Mutating an antibody Fv against 2-iminobutanoate/2-iminopropanoate deaminase

The target, 2-iminobutanoate/2-iminopropanoate deaminase: MTQTKIAIATKEAPAAIGPYSQAIRVGDTLFASGQIGLDPATGTLVAGGIAEQTTRVFENIKAVLAQAGLDLVHVVKTTVFLRSMSDFAAVNEIYAKYLAPTGVIPPARSTIAVAGLPKDALVEIEVIAKEA

The starting Fv, numbered sequentially along each chain: VH: EVQLQESGPSLVKPSQTLSLTCSVTGDSVTRRRWSWIRKFPGNKLEYMGYILASGRTKYHPSLKSRISITRDTSKNQHYLQLSSVTTEDTATYYCANNYGEYWGEGTLVTVSA VL: DIVLTQSPATLSVTPGDSVSLSCRASQSVVQNLHWYQQKSHESPRLLIKYANVLNSGIPSRFSGSGSGTDFTLSINSVETEDFGMYFCQQDYDLPFTFGGGTKLEIK

The predicted pose of the binder on its target:
Amino acid sequence: MTQTKIAIATKEAPAAIGPYSQAIRVGDTLFASGQIGLDPATGTLVAGGIAEQTTRVFENIKAVLAQAGLDLVHVVKTTVFLRSMSDFAAVNEIYAKYLAPTGVIPPARSTIAVAGLPKDALVEIEVIAKEA
Amino acid sequence: EVQLQESGPSLVKPSQTLSLTCSVTGDSVTRRRWSWIRKFPGNKLEYMGYILASGRTKYHPSLKSRISITRDTSKNQHYLQLSSVTTEDTATYYCANNYGEYWGEGTLVTVSA
Amino acid sequence: DIVLTQSPATLSVTPGDSVSLSCRASQSVVQNLHWYQQKSHESPRLLIKYANVLNSGIPSRFSGSGSGTDFTLSINSVETEDFGMYFCQQDYDLPFTFGGGTKLEIK
Repeated sequence: MTQTKIAIATKEAPAAIGPYSQAIRVGDTLFASGQIGLDPATGTLVAGGIAEQTTRVFENIKAVLAQAGLDLVHVVKTTVFLRSMSDFAAVNEIYAKYLAPTGVIPPARSTIAVAGLPKDALVEIEVIAKEA
Repeated sequence: EVQLQESGPSLVKPSQTLSLTCSVTGDSVTRRRWSWIRKFPGNKLEYMGYILASGRTKYHPSLKSRISITRDTSKNQHYLQLSSVTTEDTATYYCANNYGEYWGEGTLVTVSA
Repeated sequence: DIVLTQSPATLSVTPGDSVSLSCRASQSVVQNLHWYQQKSHESPRLLIKYANVLNSGIPSRFSGSGSGTDFTLSINSVETEDFGMYFCQQDYDLPFTFGGGTKLEIK
């Protein structure tokens, strides 16, 4: 009997400290929890502003994907949660380096501003990825 | 059916570089995480490292200064290089995919003067 | 390093017996724990991935359970082809590590 979902966990990304998994794999598809700019070792937001937090977010996402044998090229959908839309251009610049390098079809995307994020983070990004 | 086959020298002298090839059929080296594992005399297994579909690698910390895992997508192969070998690197070397659903047959490499 | 301690080191059974093999991790690996079988002169063969997911092509007499630090591989009604070495492996934290193995042998 094949189990319908598999919990994915890695120490290279911030630990799940509540009733959720870092990601869930169902068949060839991975549903990853949203990531904020937490240092995996300390569990605290990285120093700096939107650029540093966004970079950390993507490094955390990469770690979760790698645990499932995947990487950013397998991402098919993203949702970007911003504390303020004034940060959109800065986030988008870093986002493009990670998810839209030359020769890669970028994932589908939603971007919204929100009333608040955990630990007063400036950005949170969640992804859905699919095995090729 | 996915098949993996290790190839390379069975004898390497101390201080030289051990170079092994994993040939993959039935799957693509760009689709999966590909790993190298070795089994020492006495049945101890060691996970050496992996290469992701993107080409990014992760290595066992104690090997990080000596190990390189690479690939050639046109030949559908991935490679292990381990530099500055000693007799303690004598082992059977295996390549494997993501979760170890498929392993190569293994190749014994002896490091001896 | 996360140490995986397998017990017993050797398990002697008669075909038809049901058995359980233990793997204990020195710290939580959540469910990032996989089980392999290795017979003499053969490569390892994946039995169970992510603690409790049976690998394709593996007989249903094999099952896995546990999470965190304590994991069990169960074989319901051992067959003669099941004798050999069994290893657990974690891929939660680097370095990824294997247990020392349990030898399943005929009584």

All structures and binding outcomes here are computational predictions, not assay results.

The first variant carried heavy L52H, in CDR-H2, where the leucine packed against A66 on a target helix. The mutation was expected to hurt badly, and the starting design was kept. No reliable binding pose emerged, perhaps because a polar ring was a poor substitute for an aliphatic side chain against an alanine methyl group.

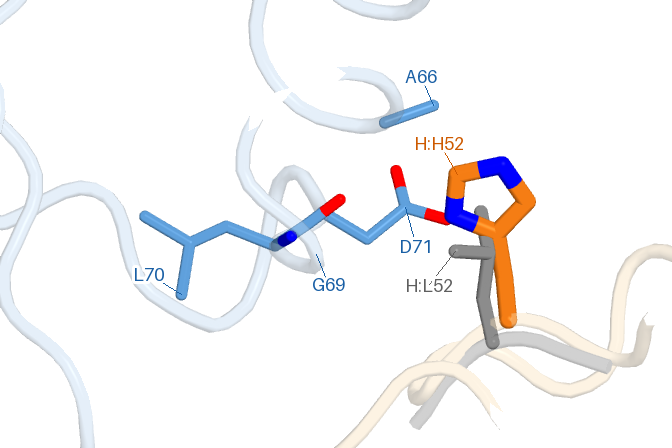
Heavy L52H laid onto the earlier design's pose near target A66, G69, L70 and D71, with the old side chain gray, the new one orange and target residues blue. Only one of the repeated predictions is pictured each time, with dashes for its possible hydrogen bonds; the discussion ignores those that don't recur across predictions.

Light F96W changed a CDR-L3 phenylalanine that had no steady contact with the target. This was expected to help, and the variant became the best design so far. The tryptophan only grazed target Q67, while heavy L52 gained packing on target D71 and heavy R31 lost its hydrogen bond to the backbone of target A132. The larger ring may have filled space beneath the binding loops.

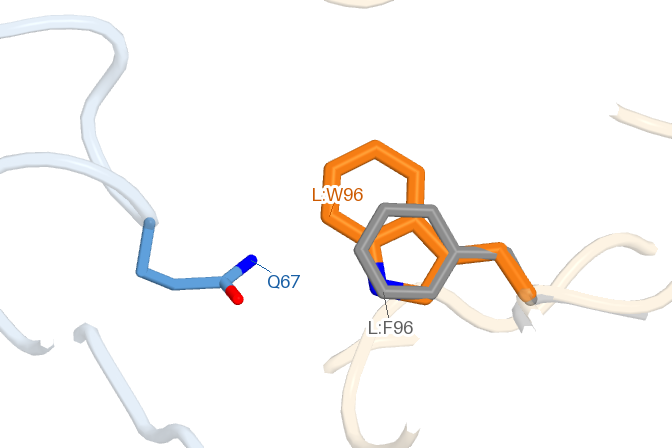
Light F96W beside target Q67.

Heavy L52T replaced the leucine, which now lay against target A66, G69 and D71. Expected to hurt greatly, it was discarded. The model could not place this variant with confidence. Threonine is shorter and more polar than leucine, and probably covered the patch poorly.

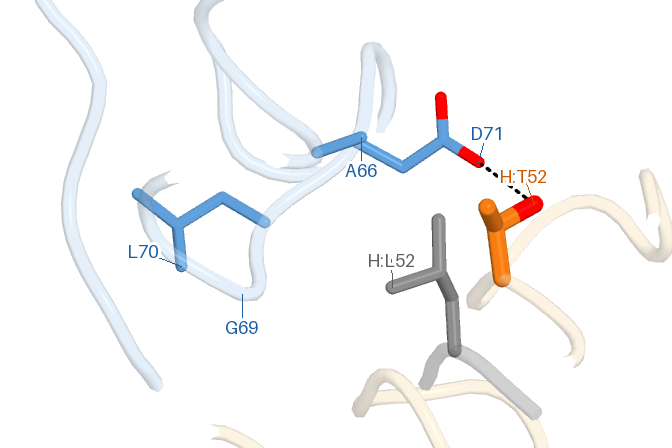
Heavy L52T near target A66, G69, L70 and D71.

Light W96H exchanged the tryptophan at the edge of target Q67 for histidine. The change was expected to hurt severely, so tryptophan stayed. Histidine made no steady target contact. The loss of so faint a touch hardly explained the result, which suggested that a large hydrophobic ring mattered for supporting the loops.

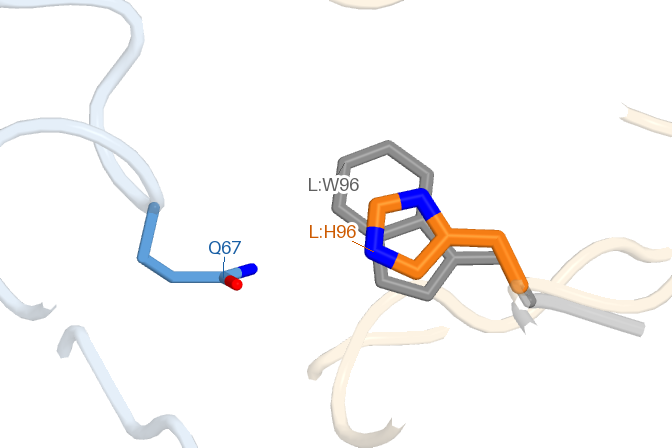
Light W96H beside target Q67.

Heavy L52V put valine in place of the leucine covering target A66, G69 and D71. It was expected to hurt and was not kept. Valine held only the D71 contact. New hydrogen bonds from heavy R31, S54 and Y99 to target H74, D71 and A68, respectively, did not compensate, and heavy S54 and light N32 lost packing. Valine's nonpolar character may have made it less damaging than threonine, but it seemed too short to reach the helix.

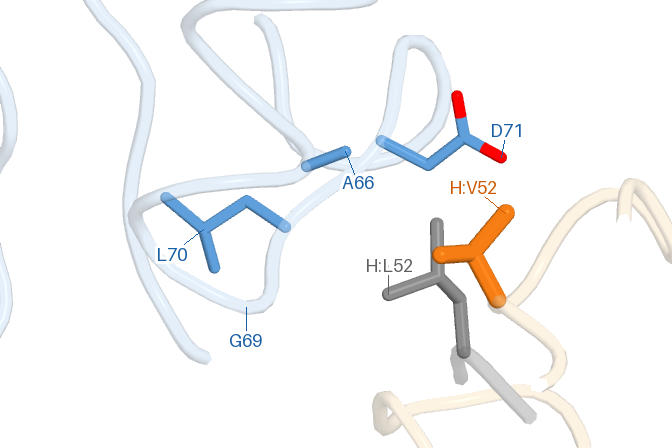
Heavy L52V near target A66, G69, L70 and D71.

Light D91S altered a CDR-L3 aspartate that hydrogen-bonded to target Q67 through both backbone and side chain. This too was expected to hurt, and aspartate was retained. Serine preserved only the backbone bond, and heavy L52 slipped off target D71. A carboxylate can accept a hydrogen bond from a glutamine amide, which the shorter serine may have been unable to reach.

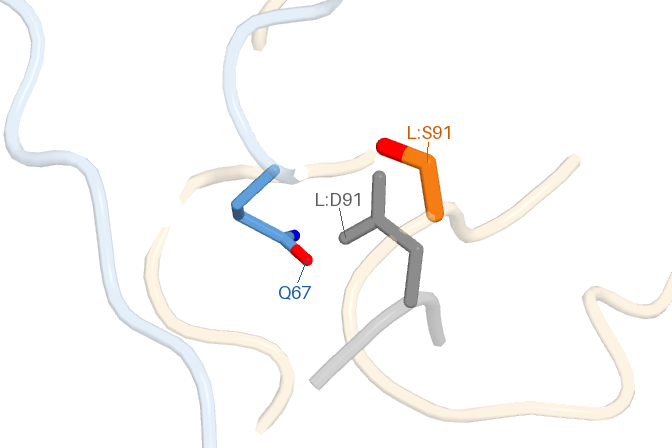
Light D91S beside target Q67.

In CDR-L2, light V53I lengthened a valine that rested on target T4 and I6. The mutation was expected to help and was carried into the best design so far. Isoleucine touched only T4, while light V30 and Y50 lost packing on target A9 and I8, respectively. These contacts did not explain the gain.

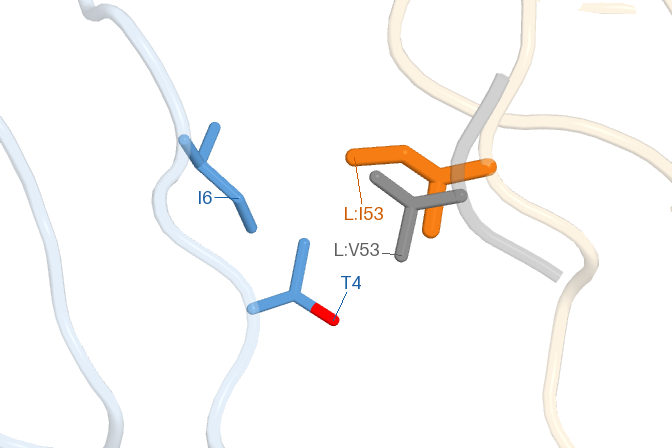
Light V53I near target T4 and I6.

Heavy L52F substituted an aromatic ring for the leucine on target A66, G69 and D71. It was expected to hurt heavily and was dropped. No dependable pose was found. Together with the earlier substitutions, this suggested that the site needed leucine's length and shape as well as a hydrophobic surface.

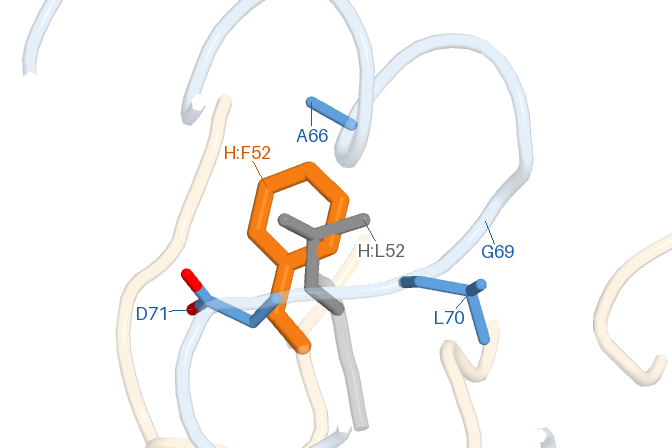
Heavy L52F near target A66, G69, L70 and D71.

The next variant combined heavy R33S, heavy Y99Q and light Y92W. Heavy R33 had hydrogen-bonded to the backbone of target A66 and Q67 and packed on G69, while heavy Y99 had brushed target R25, Q67 and A68. Light Y92 had lain along target A9, T10 and K11, with a backbone-to-backbone hydrogen bond to K11. Together the mutations were expected to hurt badly, and none was kept. The complex could not be modelled reliably. Losing the arginine's hold on the helix end or crowding the target loop with tryptophan could have been responsible, but no single mutation was isolated.

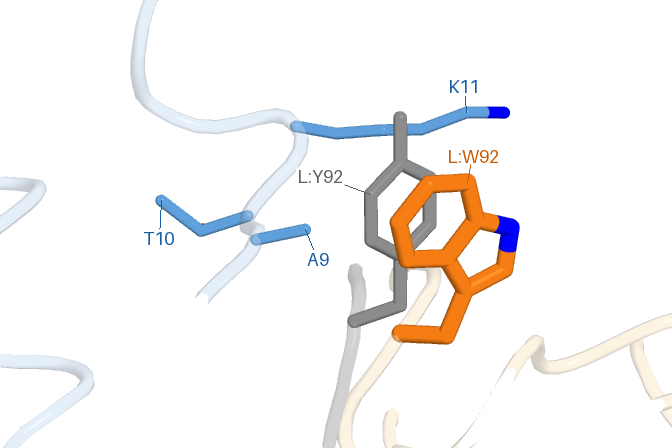
Light Y92W near target A9, T10 and K11.

Light D91A removed the carboxylate from the aspartate bonded to target Q67. Because this was expected to hurt, the best design so far stood. Alanine kept the backbone bond alone. Light Y92 gained a bond to target Q67 and heavy R31 packed on target A132, but light N32 let go of target A9 and heavy L52 of target D71. As with serine, the missing carboxylate may have unsettled the wider interface.

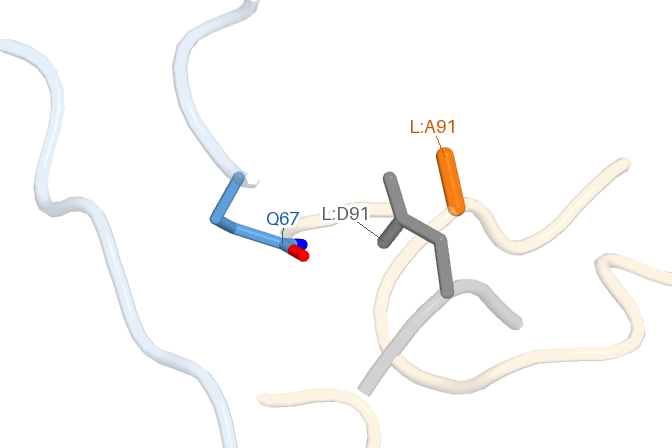
Light D91A beside target Q67.

Light L94P changed a CDR-L3 leucine that packed on target E12. Proline was expected to help, and it joined the best design so far. It still packed on E12, which gained a salt bridge with heavy K58 and was no longer close to the like charge of light D93. Heavy L52 lost its contact with target D71. Proline restricts the backbone, and may have held the loop in a shape that better suited the glutamate.

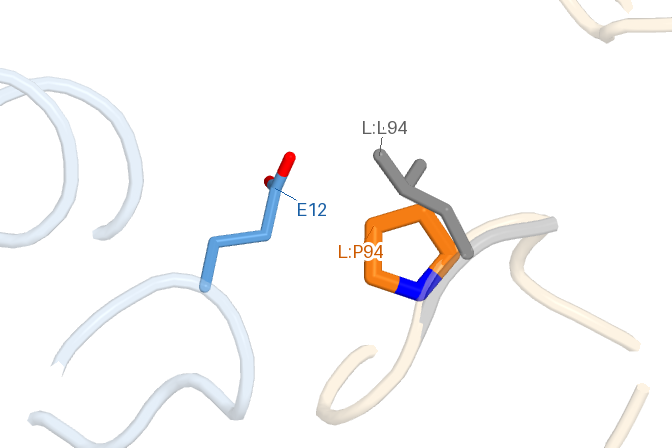
Light L94P beside target E12.

Heavy G100R added a long, positive side chain at a CDR-H3 glycine with no steady target contact. It was expected to make little difference and was not adopted. The arginine found no stable partner either. Heavy Y99 gained packing on target R25 and a bond to the backbone of target A68, while light D91 lost its side-chain bond to target Q67, changes that may have offset each other.

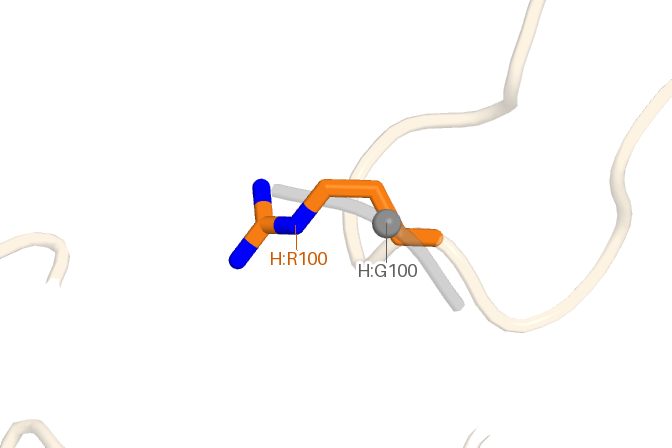
Heavy G100R, with no target residue close enough to be drawn.

Another variant combined heavy T30S, heavy E101D and light P94F. Neither heavy residue had touched the target steadily, whereas the proline packed on target E12. The expected effect was about neutral, so the set was left out. The new heavy residues remained out of contact, and phenylalanine only skimmed E12. Light D93 again approached that glutamate, and heavy Y99 packed on target R25. Opposing effects could have been hidden within the combination.

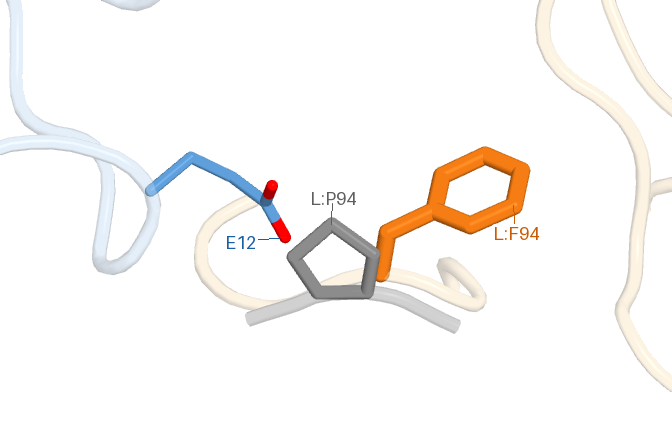
Light P94F beside target E12.

Heavy Y99E, G100R and E101D then changed adjacent CDR-H3 residues, none in steady contact with the target. This combination was expected to help and became the best design so far. Heavy R100 formed a salt bridge with target E131, despite lying near the positive target R25, while heavy E99 and D101 made no steady contact. Since G100R alone had been neutral, the acidic neighbours may have positioned the arginine or balanced its charge. Light D91 lost its side-chain bond to target Q67, so that bond alone was unlikely to explain the earlier preference for aspartate.

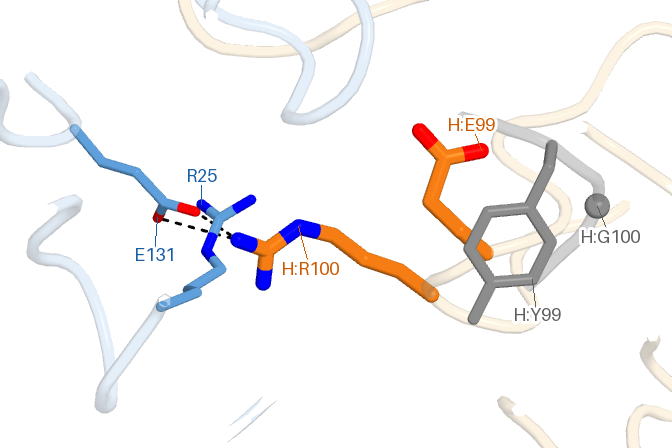
Heavy G100R and Y99E near target R25 and E131, with the old binder laid onto the new pose.

Heavy R56E reversed the charge of a CDR-H2 arginine that formed a salt bridge with target D71 and packed against the similarly charged target K62. The reversal was expected to hurt, and arginine remained. Glutamate paired with K62 but gave up D71. Heavy L52 lost target A66 and G69, and heavy R33 lost its bond to target Q67. Added contacts from heavy S54 and light I53 did not make up for this. The D71 bridge probably helped seat the heavy chain on the helix end.

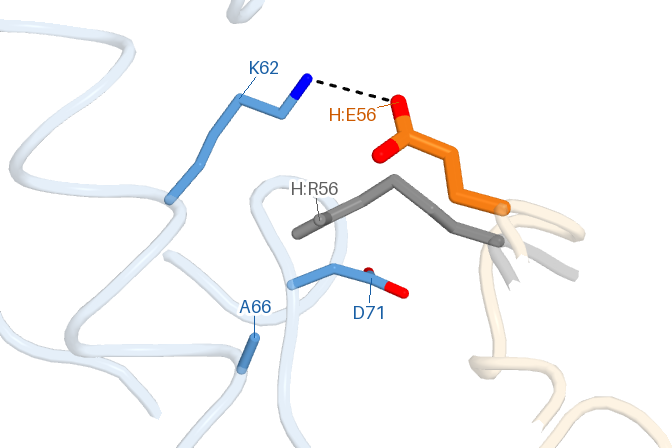
Heavy R56E near target K62, A66 and D71.

The best design overall carried light V53I, L94P and F96W with heavy Y99E, G100R and E101D. It had a confidently modelled interface and was predicted to bind far better than the start.

Its sequence: VH: EVQLQESGPSLVKPSQTLSLTCSVTGDSVTRRRWSWIRKFPGNKLEYMGYILASGRTKYHPSLKSRISITRDTSKNQHYLQLSSVTTEDTATYYCANNERDYWGEGTLVTVSA VL: DIVLTQSPATLSVTPGDSVSLSCRASQSVVQNLHWYQQKSHESPRLLIKYANILNSGIPSRFSGSGSGTDFTLSINSVETEDFGMYFCQQDYDPPWTFGGGTKLEIK

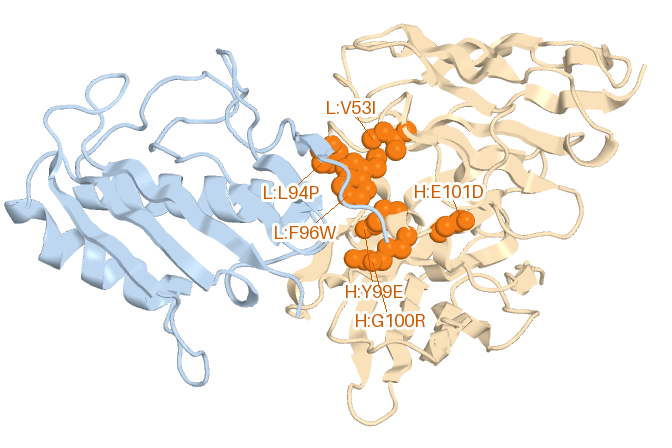
The final complex, with the target pale blue, the binder pale orange and side chains that differ from the start as orange spheres.

Against this target, the predictions favored a close fit around the helix end at A66 to G69: leucine at heavy 52 for packing, arginine at heavy 33 for backbone hydrogen bonds, and aspartate at light 91 beside Q67. They also favored positive side chains facing the target's acids, with heavy R56 at D71, heavy K58 at E12, and heavy R32 and R100 at E131, the last helping only alongside its mutated acidic neighbours. Light N32, Y92 and D93 held the target's A9 to K11 loop through hydrogen bonds, aromatic packing and a salt bridge, although none was tested alone. Tryptophan at light 96, proline at light 94 and isoleucine at light 53 were preferred without adding much direct contact. The changes to avoid were shorter, polar or aromatic residues at heavy 52, serine or alanine at light 91, histidine at light 96, glutamate at heavy 56, and the combination of heavy R33S and Y99Q with light Y92W.